Designing a minibinder for the Skp1-related protein of Acrobeloides nanus

Target sequence: MAAENINVASSSTELNDQDVVITTNDNRNFTVKILVARVSKTINNMIQDLGDGLDLSSGIPLPNVDGPIFEKVLEWCEEHKNAPEIKVEQDPHTRERKWFTMTEWEEEYFRKYLSNLWDLAMAANYLEIPSLYYYTCQKLAERIKGRTPEQIREMFGIEDDLTEEEKAEIRRTNVWCTY

Starting binder: NKDKFKILVEILIMLADFGDNEAVDSMIAIIQEMFYKKSEGEAIKEILQGIKNEKDPEKREKLIEQLIEIIKK

Modelled complex:
Amino acid sequence: MAAENINVASSSTELNDQDVVITTNDNRNFTVKILVARVSKTINNMIQDLGDGLDLSSGIPLPNVDGPIFEKVLEWCEEHKNAPEIKVEQDPHTRERKWFTMTEWEEEYFRKYLSNLWDLAMAANYLEIPSLYYYTCQKLAERIKGRTPEQIREMFGIEDDLTEEEKAEIRRTNVWCTY
Amino acid sequence: NKDKFKILVEILIMLADFGDNEAVDSMIAIIQEMFYKKSEGEAIKEILQGIKNEKDPEKREKLIEQLIEIIKK
Repeated sequence: MAAENINVASSSTELNDQDVVITTNDNRNFTVKILVARVSKTINNMIQDLGDGLDLSSGIPLPNVDGPIFEKVLEWCEEHKNAPEIKVEQDPHTRERKWFTMTEWEEEYFRKYLSNLWDLAMAANYLEIPSLYYYTCQKLAERIKGRTPEQIREMFGIEDDLTEEEKAEIRRTNVWCTY
Repeated sequence: NKDKFKILVEILIMLADFGDNEAVDSMIAIIQEMFYKKSEGEAIKEILQGIKNEKDPEKREKLIEQLIEIIKK
């Protein structure tokens, strides 16, 4: 039992203890252990594809994520750096998908960042962080249960993305009014 | 808007799996509003209703692929 832990730790520790610099779209630099950064499959692929012979201090750009959201993403990655990959499971008889059971830490994380759930889901999707993506989507689903379409639109700010001109154009074109 | 759409579809799938059909219908309405063309809107609505009712993961995956193909156009 002890020997396997020692061997795995020495190999993973050498690469995973190295730092990578990540630059968000507001030009903030984050120095992050590879063990933490690799929770993002997008960042991990960048490191793996270019890691040999690449200066990891040069800054991996994230053009679609700002610093404030990336701070929250890193908090999740730090907690989950040693977690197994998430499994989306169905009951084989009912084919119903199981709710994920959140830890106390995860519940507090989403309570703390309740106003950021939409942005977190978008960042988790872009960065390919399945645990954050699915757990954030589940938290969003919990919040919309029992809500009217109007309440859901307000909650997510979805209608702010369509101008009155765009809505009027939909009504005027040959693609009428099923919206 | 593509990223918002993907997230909304994932939420829809979770709500459908938990049996909250009113919330799923609300999500379908919201997603349909995100599109400009009537013909695309009807196709999207039909595919989303299919996703709501489909329990087979392989068939649901095919419906999701059809949906993504429509959105890319």

Every structure and outcome here comes from a computed prediction of the interface, not from measurement.

1. If S26H/L67S were made in the starting binder, would predicted binding suffer? No, it would improve. In helix 2, S26 only packs against target P149. Histidine keeps that contact, reaches target I152 and hydrogen-bonds to the backbone of target R147. Position 67 has no steady target contact either way, so histidine is the likelier cause, though it is not tested alone. This variant becomes the template, the best design so far, on which further substitutions are made.

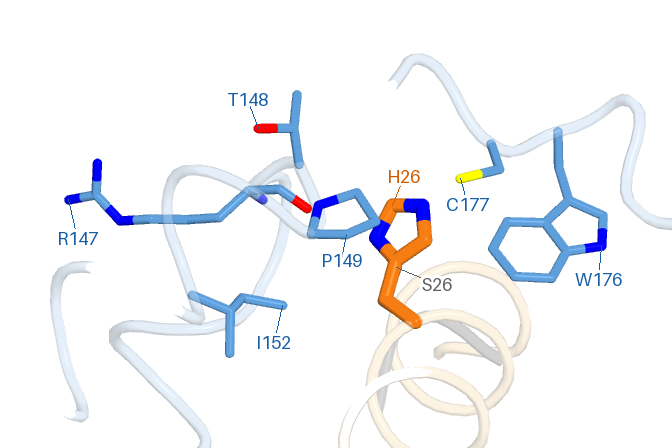
S26H near target R147, P149 and I152, with the old binder laid onto the new pose, the old side chain gray, the new one orange and target residues blue. Only one of the repeated predictions is pictured each time, with dashes for its possible hydrogen bonds; the discussion ignores those that don't recur across predictions.

2. Does I13A/M14W leave the template's predicted affinity intact? No, it actually increases. In helix 1, M14 lies against target Y134, C137 and Q138. Tryptophan gives up Y134 but adds target A141 and the loop from R97 to F100, suggesting that its broad ring fills space methionine leaves open. Position 13 only grazes target R97 before and after. Both substitutions join the template.

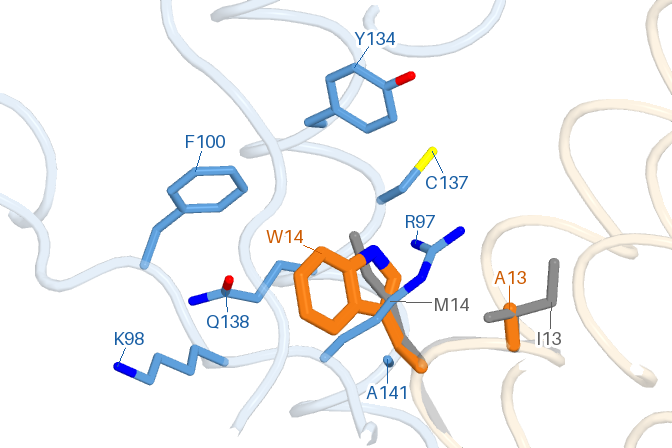
M14W and I13A with target R97, K98, F100, C137 and Q138.

3. How does predicted affinity change with L8V/A13M/E61A? It falls sharply. In helix 1, L8 touches target W118 and F156, while the shorter valine reaches only W118. In helix 4, alanine removes E61's salt bridge to target R97. M13 now rests against that arginine, apparently without making up for the losses. The template stays.

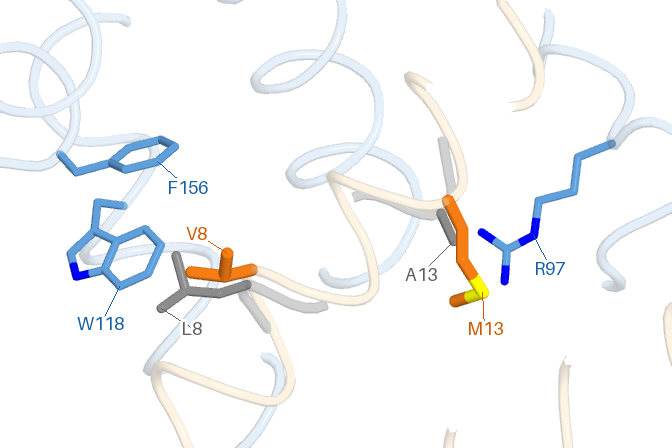
L8V and A13M with target R97, W118 and F156.

4. Should I expect D20Q/Q32Y to leave binding intact, or change it? Expect a change for the worse. In helix 2, Q32 packs against target I170 and hydrogen-bonds to target N174. Tyrosine keeps the packing but loses the bond, which may outweigh the closer contact that loop residue Q20 makes with target K145. Neither substitution is kept.

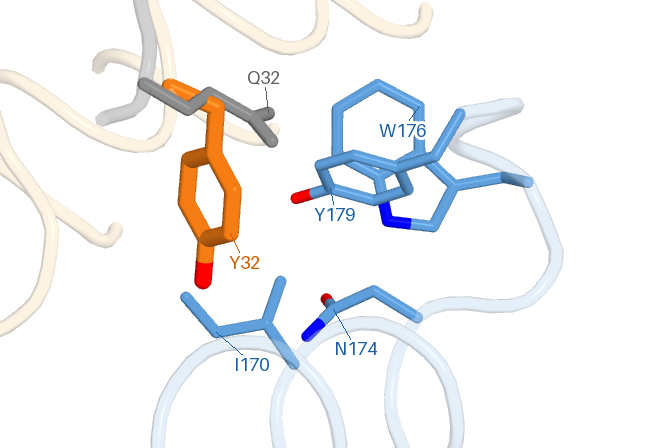
Q32Y with target I170, N174, W176 and Y179.

5. What does L8A/K45V do to predicted binding? It erodes it. Alanine loses leucine's contact with target F156 and scarcely reaches target W118, again suggesting that these rings need a longer hydrophobic partner. In helix 3, valine removes K45's faint contact with target T173. The template is unchanged.

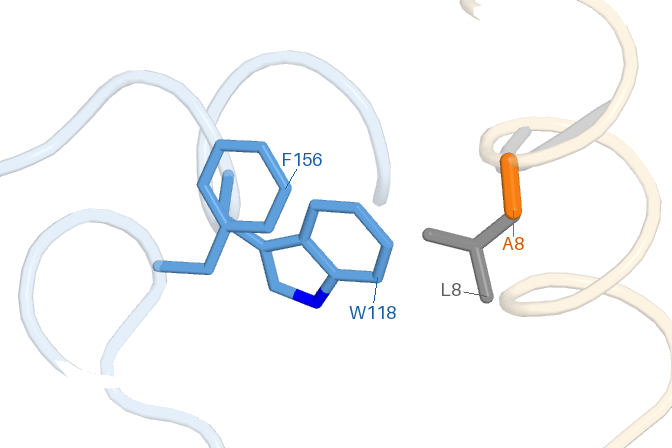
L8A with target W118 and F156.

6. If E10V/I30F/Q32M were made, would predicted binding suffer? Yes, badly. In helix 1, E10 forms a salt bridge with target R97, hydrogen-bonds to Y133 and packs against Y133, Y134 and C137. Valine retains only the Y133 packing. In helix 2, phenylalanine trades I30's contact with target P149 for F156, while M32 loses the bond to target N174. Any of the three could contribute, and all are dropped.

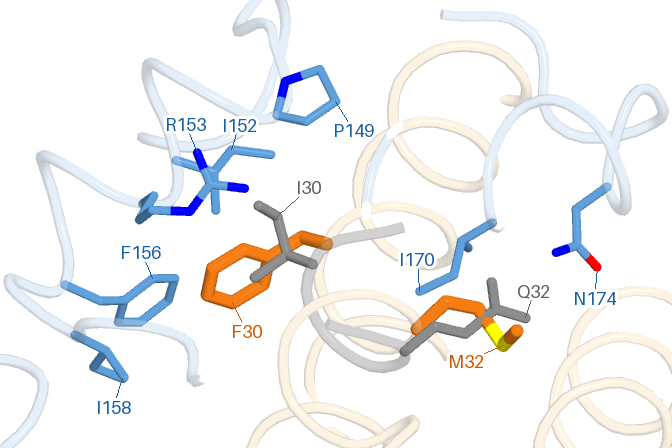
I30F and Q32M with target P149, I152, R153, F156, I170 and N174.

7. Does D3T/I30E leave predicted affinity intact? No, it drops steeply, and the binder cannot be placed with confidence, so its new contacts are unknown. In the template, D3 merely brushes target N125, whereas I30 nestles against target P149, I152 and R153. Putting a charge on that largely nonpolar patch is a plausible, unconfirmed cause. The template stands.

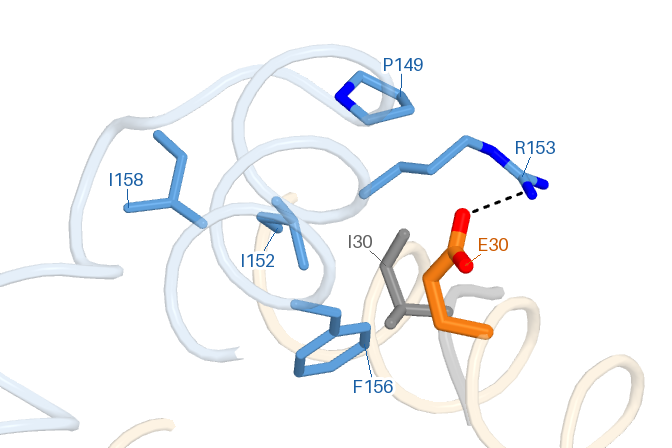
I30E, in an uncertain pose, with target P149, I152 and R153.

8. What change in predicted affinity follows D3F/E33I/E61L? It falls a long way. Two acidic side chains become hydrophobic, removing the salt bridges from E33 in helix 2 to target R153 and from E61 to target R97. I33 keeps target L162 and exchanges I170 for Y179, while F3, like aspartate, hardly touches target N125. The lost charge pairs are the likeliest explanation. The variant is set aside.

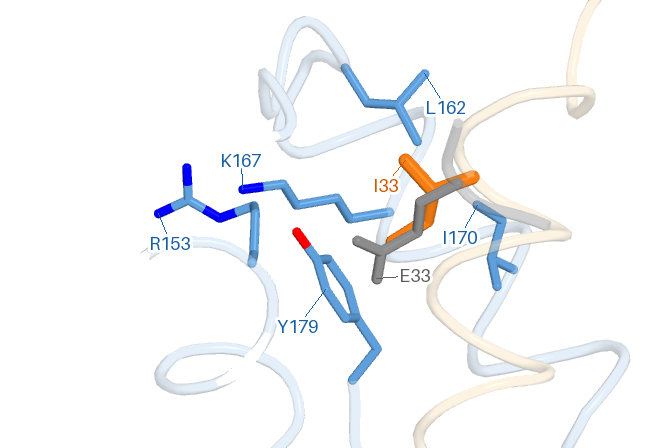
E33I with target R153, L162, I170 and Y179.

9. Should I expect A13S/Y36L to preserve binding, or change it? Expect it to become much weaker. Y36, in the loop after helix 2, spreads across target L162, E166 and I170, and the smaller leucine loses L162. Serine gains a hydrogen bond to target R97, but binder E10 loses its bond to target Y133. These modest shifts do not fully explain so large a drop. Neither substitution carries forward.

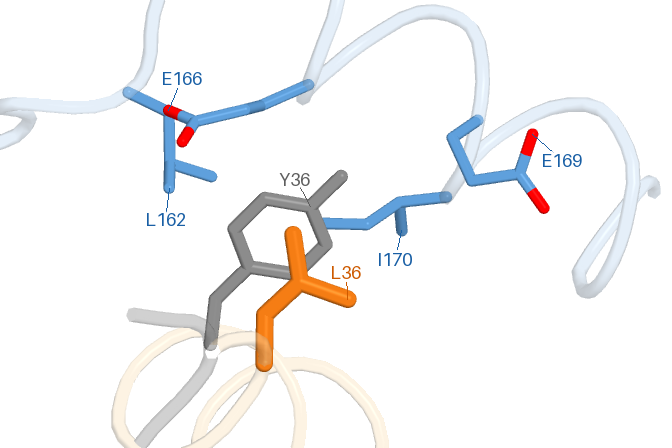
Y36L with target L162, E166 and I170.

10. How does K37L/E61Q affect predicted binding? It erodes it severely. Loop residue K37 forms a salt bridge with target E166, hydrogen-bonds to the backbone of D161 and touches L162. Leucine does none of this. Glutamine resembles E61 in shape but lacks the charge to pair with target R97. Electrostatics probably matters here, though the two losses cannot be separated. The template remains.

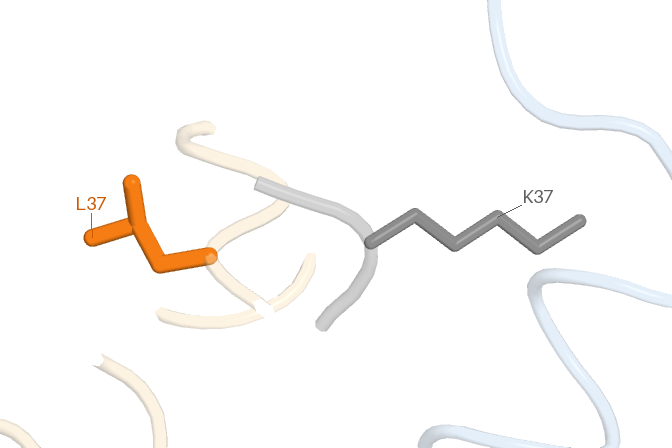
K37L, with the old binder laid onto the new pose and no target residue near enough to draw.

11. If K6M/E10L were made, would predicted binding suffer? Yes, greatly. In helix 1, methionine cannot reproduce K6's hydrogen bond to target N125. L10, like valine earlier, only packs against target Y133, losing the hydrogen bond and the salt bridge to target R97. This stretch appears to need polar tips on its side chains. Both substitutions are discarded.

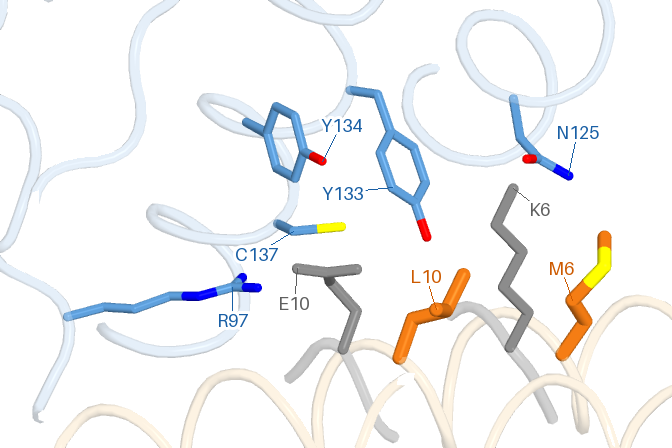
E10L and K6M with target R97, N125, Y133, Y134 and C137.

12. Does L8M/L15V/E61Y leave predicted affinity intact? Yes, roughly. Unlike valine or alanine, M8 reaches both target W118 and F156, and it adds I158. In helix 1, V15 keeps leucine's contact with target A141 but loses I144. Y61 packs against target R97 in place of the salt bridge. Gains and losses may cancel, and the template is not replaced.

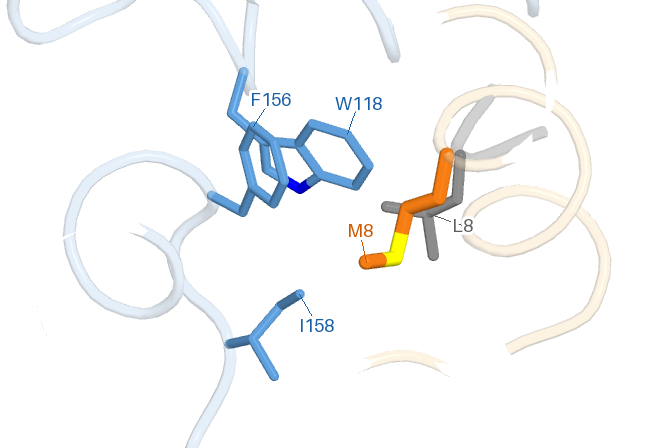
L8M with target W118, F156 and I158.

13. What happens to predicted affinity with A13W/Q49V/D56R? It holds about steady. W13 leans on target R97, which alanine only grazes. In helix 3, valine loses Q49's contact with target W176. Loop position 56 goes from no steady contact to brushing target R95. These positions seem tolerant, unless their effects offset one another. The template stays.

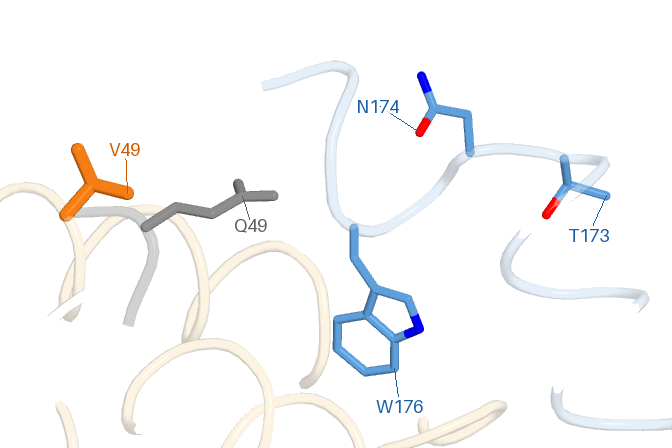
Q49V with target T173, N174 and W176.

14. Should I expect I7V/D17A/K55P to leave binding intact, or change it? Expect a change for the better. In helix 1, V7 keeps isoleucine's contacts with target W118, M122 and N125 but loses A121. D17 touches target E96 and hydrogen-bonds to the backbone of R97, whereas alanine simply packs against R97. Loop position 55 has no steady target contact either way. Elsewhere, binder R60 gains a salt bridge to target E96. Removing an acid beside E96 may help, as may stiffening the loop with proline, but neither is tested alone. All three enter the template.

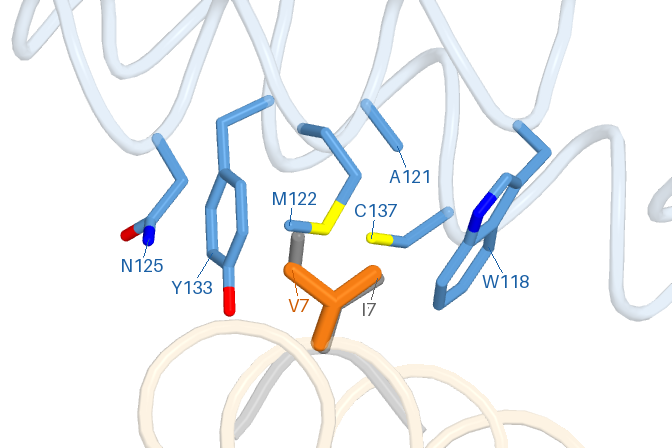
I7V with target W118, A121, M122 and N125.

15. What does I30H/Q32E do to predicted binding? It weakens it greatly. Histidine retains only target R153 of isoleucine's partners, losing P149 and I152, which fits a preference for an aliphatic side chain here. E32 loses glutamine's hydrogen bond to target N174 and most of its contact with I170. Neither is adopted.

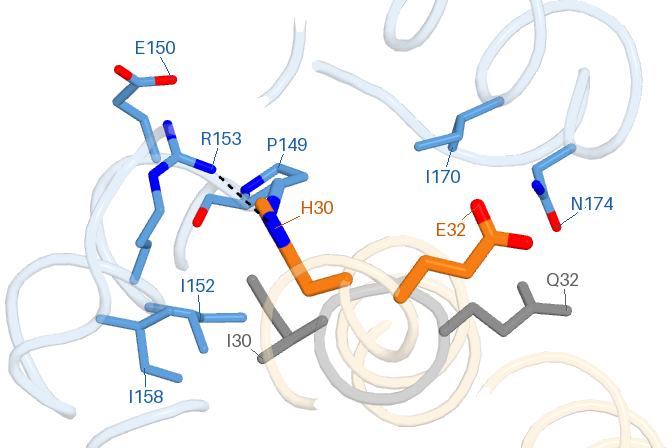
I30H and Q32E with target P149, I152, R153, I170 and N174.

16. If K4E/I30L were made, would predicted binding suffer? No, it would hold about steady. In helix 1, E4 packs against target W118 and M122 just as lysine does, so charge seems secondary there. L30 loses target P149 but keeps I152 and R153, and probably resembles isoleucine enough to serve. The template is retained.

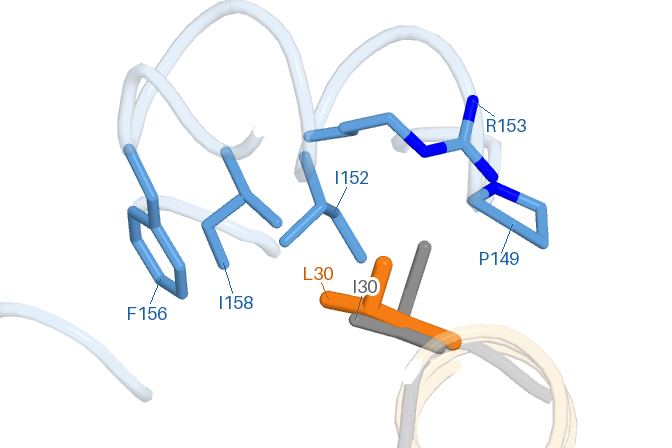
I30L with target P149, I152 and R153.

17. Does L48V/E61Y leave predicted affinity intact? No, it drops. Tyrosine replaces the salt bridge to target R97 with a hydrogen bond to its backbone and packing against E96. In helix 3, valine loses L48's light touch on target W176, and binder D25 loses contacts with nearby target C177 and T178. Since E61Y also appears in a variant that holds steady, it cannot take the blame with certainty. The template stands.

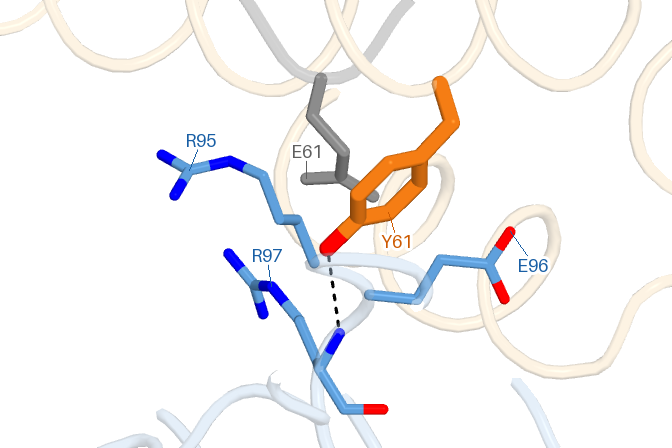
E61Y with target R95, E96 and R97, the old binder laid onto the new pose.

18. How does predicted affinity respond to I11A/E33L? It falls. In helix 1, I11 sits among target C137, L140, A141 and F156. Alanine only skims C137 and A141, probably leaving a hydrophobic gap. L33 keeps target L162 but loses I170 and the salt bridge to R153. Both substitutions are dropped.

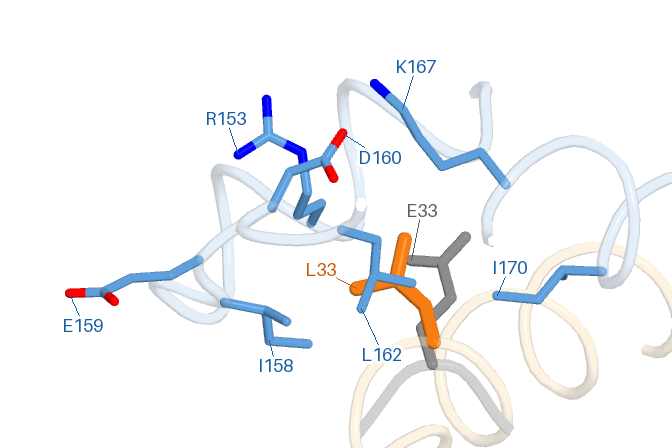
E33L with target R153, L162 and I170.

The best design overall is variant 14, which carries I7V/I13A/M14W/D17A/S26H/K55P/L67S. It has a confidently modelled interface and is predicted to bind far better than the starting binder.

Final binder: NKDKFKVLVEILAWLAAFGDNEAVDHMIAIIQEMFYKKSEGEAIKEILQGIKNEPDPEKREKLIEQSIEIIKK

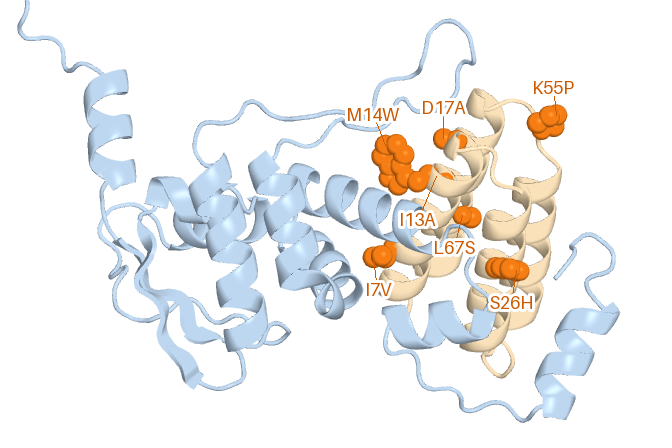
The whole final complex, with the target pale blue, the binder pale orange and side chains that differ from the start as orange spheres.

What does this target want from a binder? Because substitutions come in groups, each preference is an inference. The predictions favor a hydrophobic face on helix 1: leucine or methionine at 8 for target W118 and F156, isoleucine at 11 for L140 and A141, and tryptophan at 14 against the target's R97 to F100 loop. On helix 2, they favor histidine at 26 for the target R147 backbone and isoleucine or leucine at 30 for target I152 and R153, followed by a loop tyrosine at 36 over target L162 and I170.

Around this core, the predictions favor matched polar partners: binder E10 and, less certainly, E61 for target R97, E33 for target R153, K37 for target E166, K6 for target N125 and Q32 for target N174. They weigh against shrinking positions 8 or 11, placing a charged or aromatic residue at 30, and trading those polar side chains for hydrophobic ones.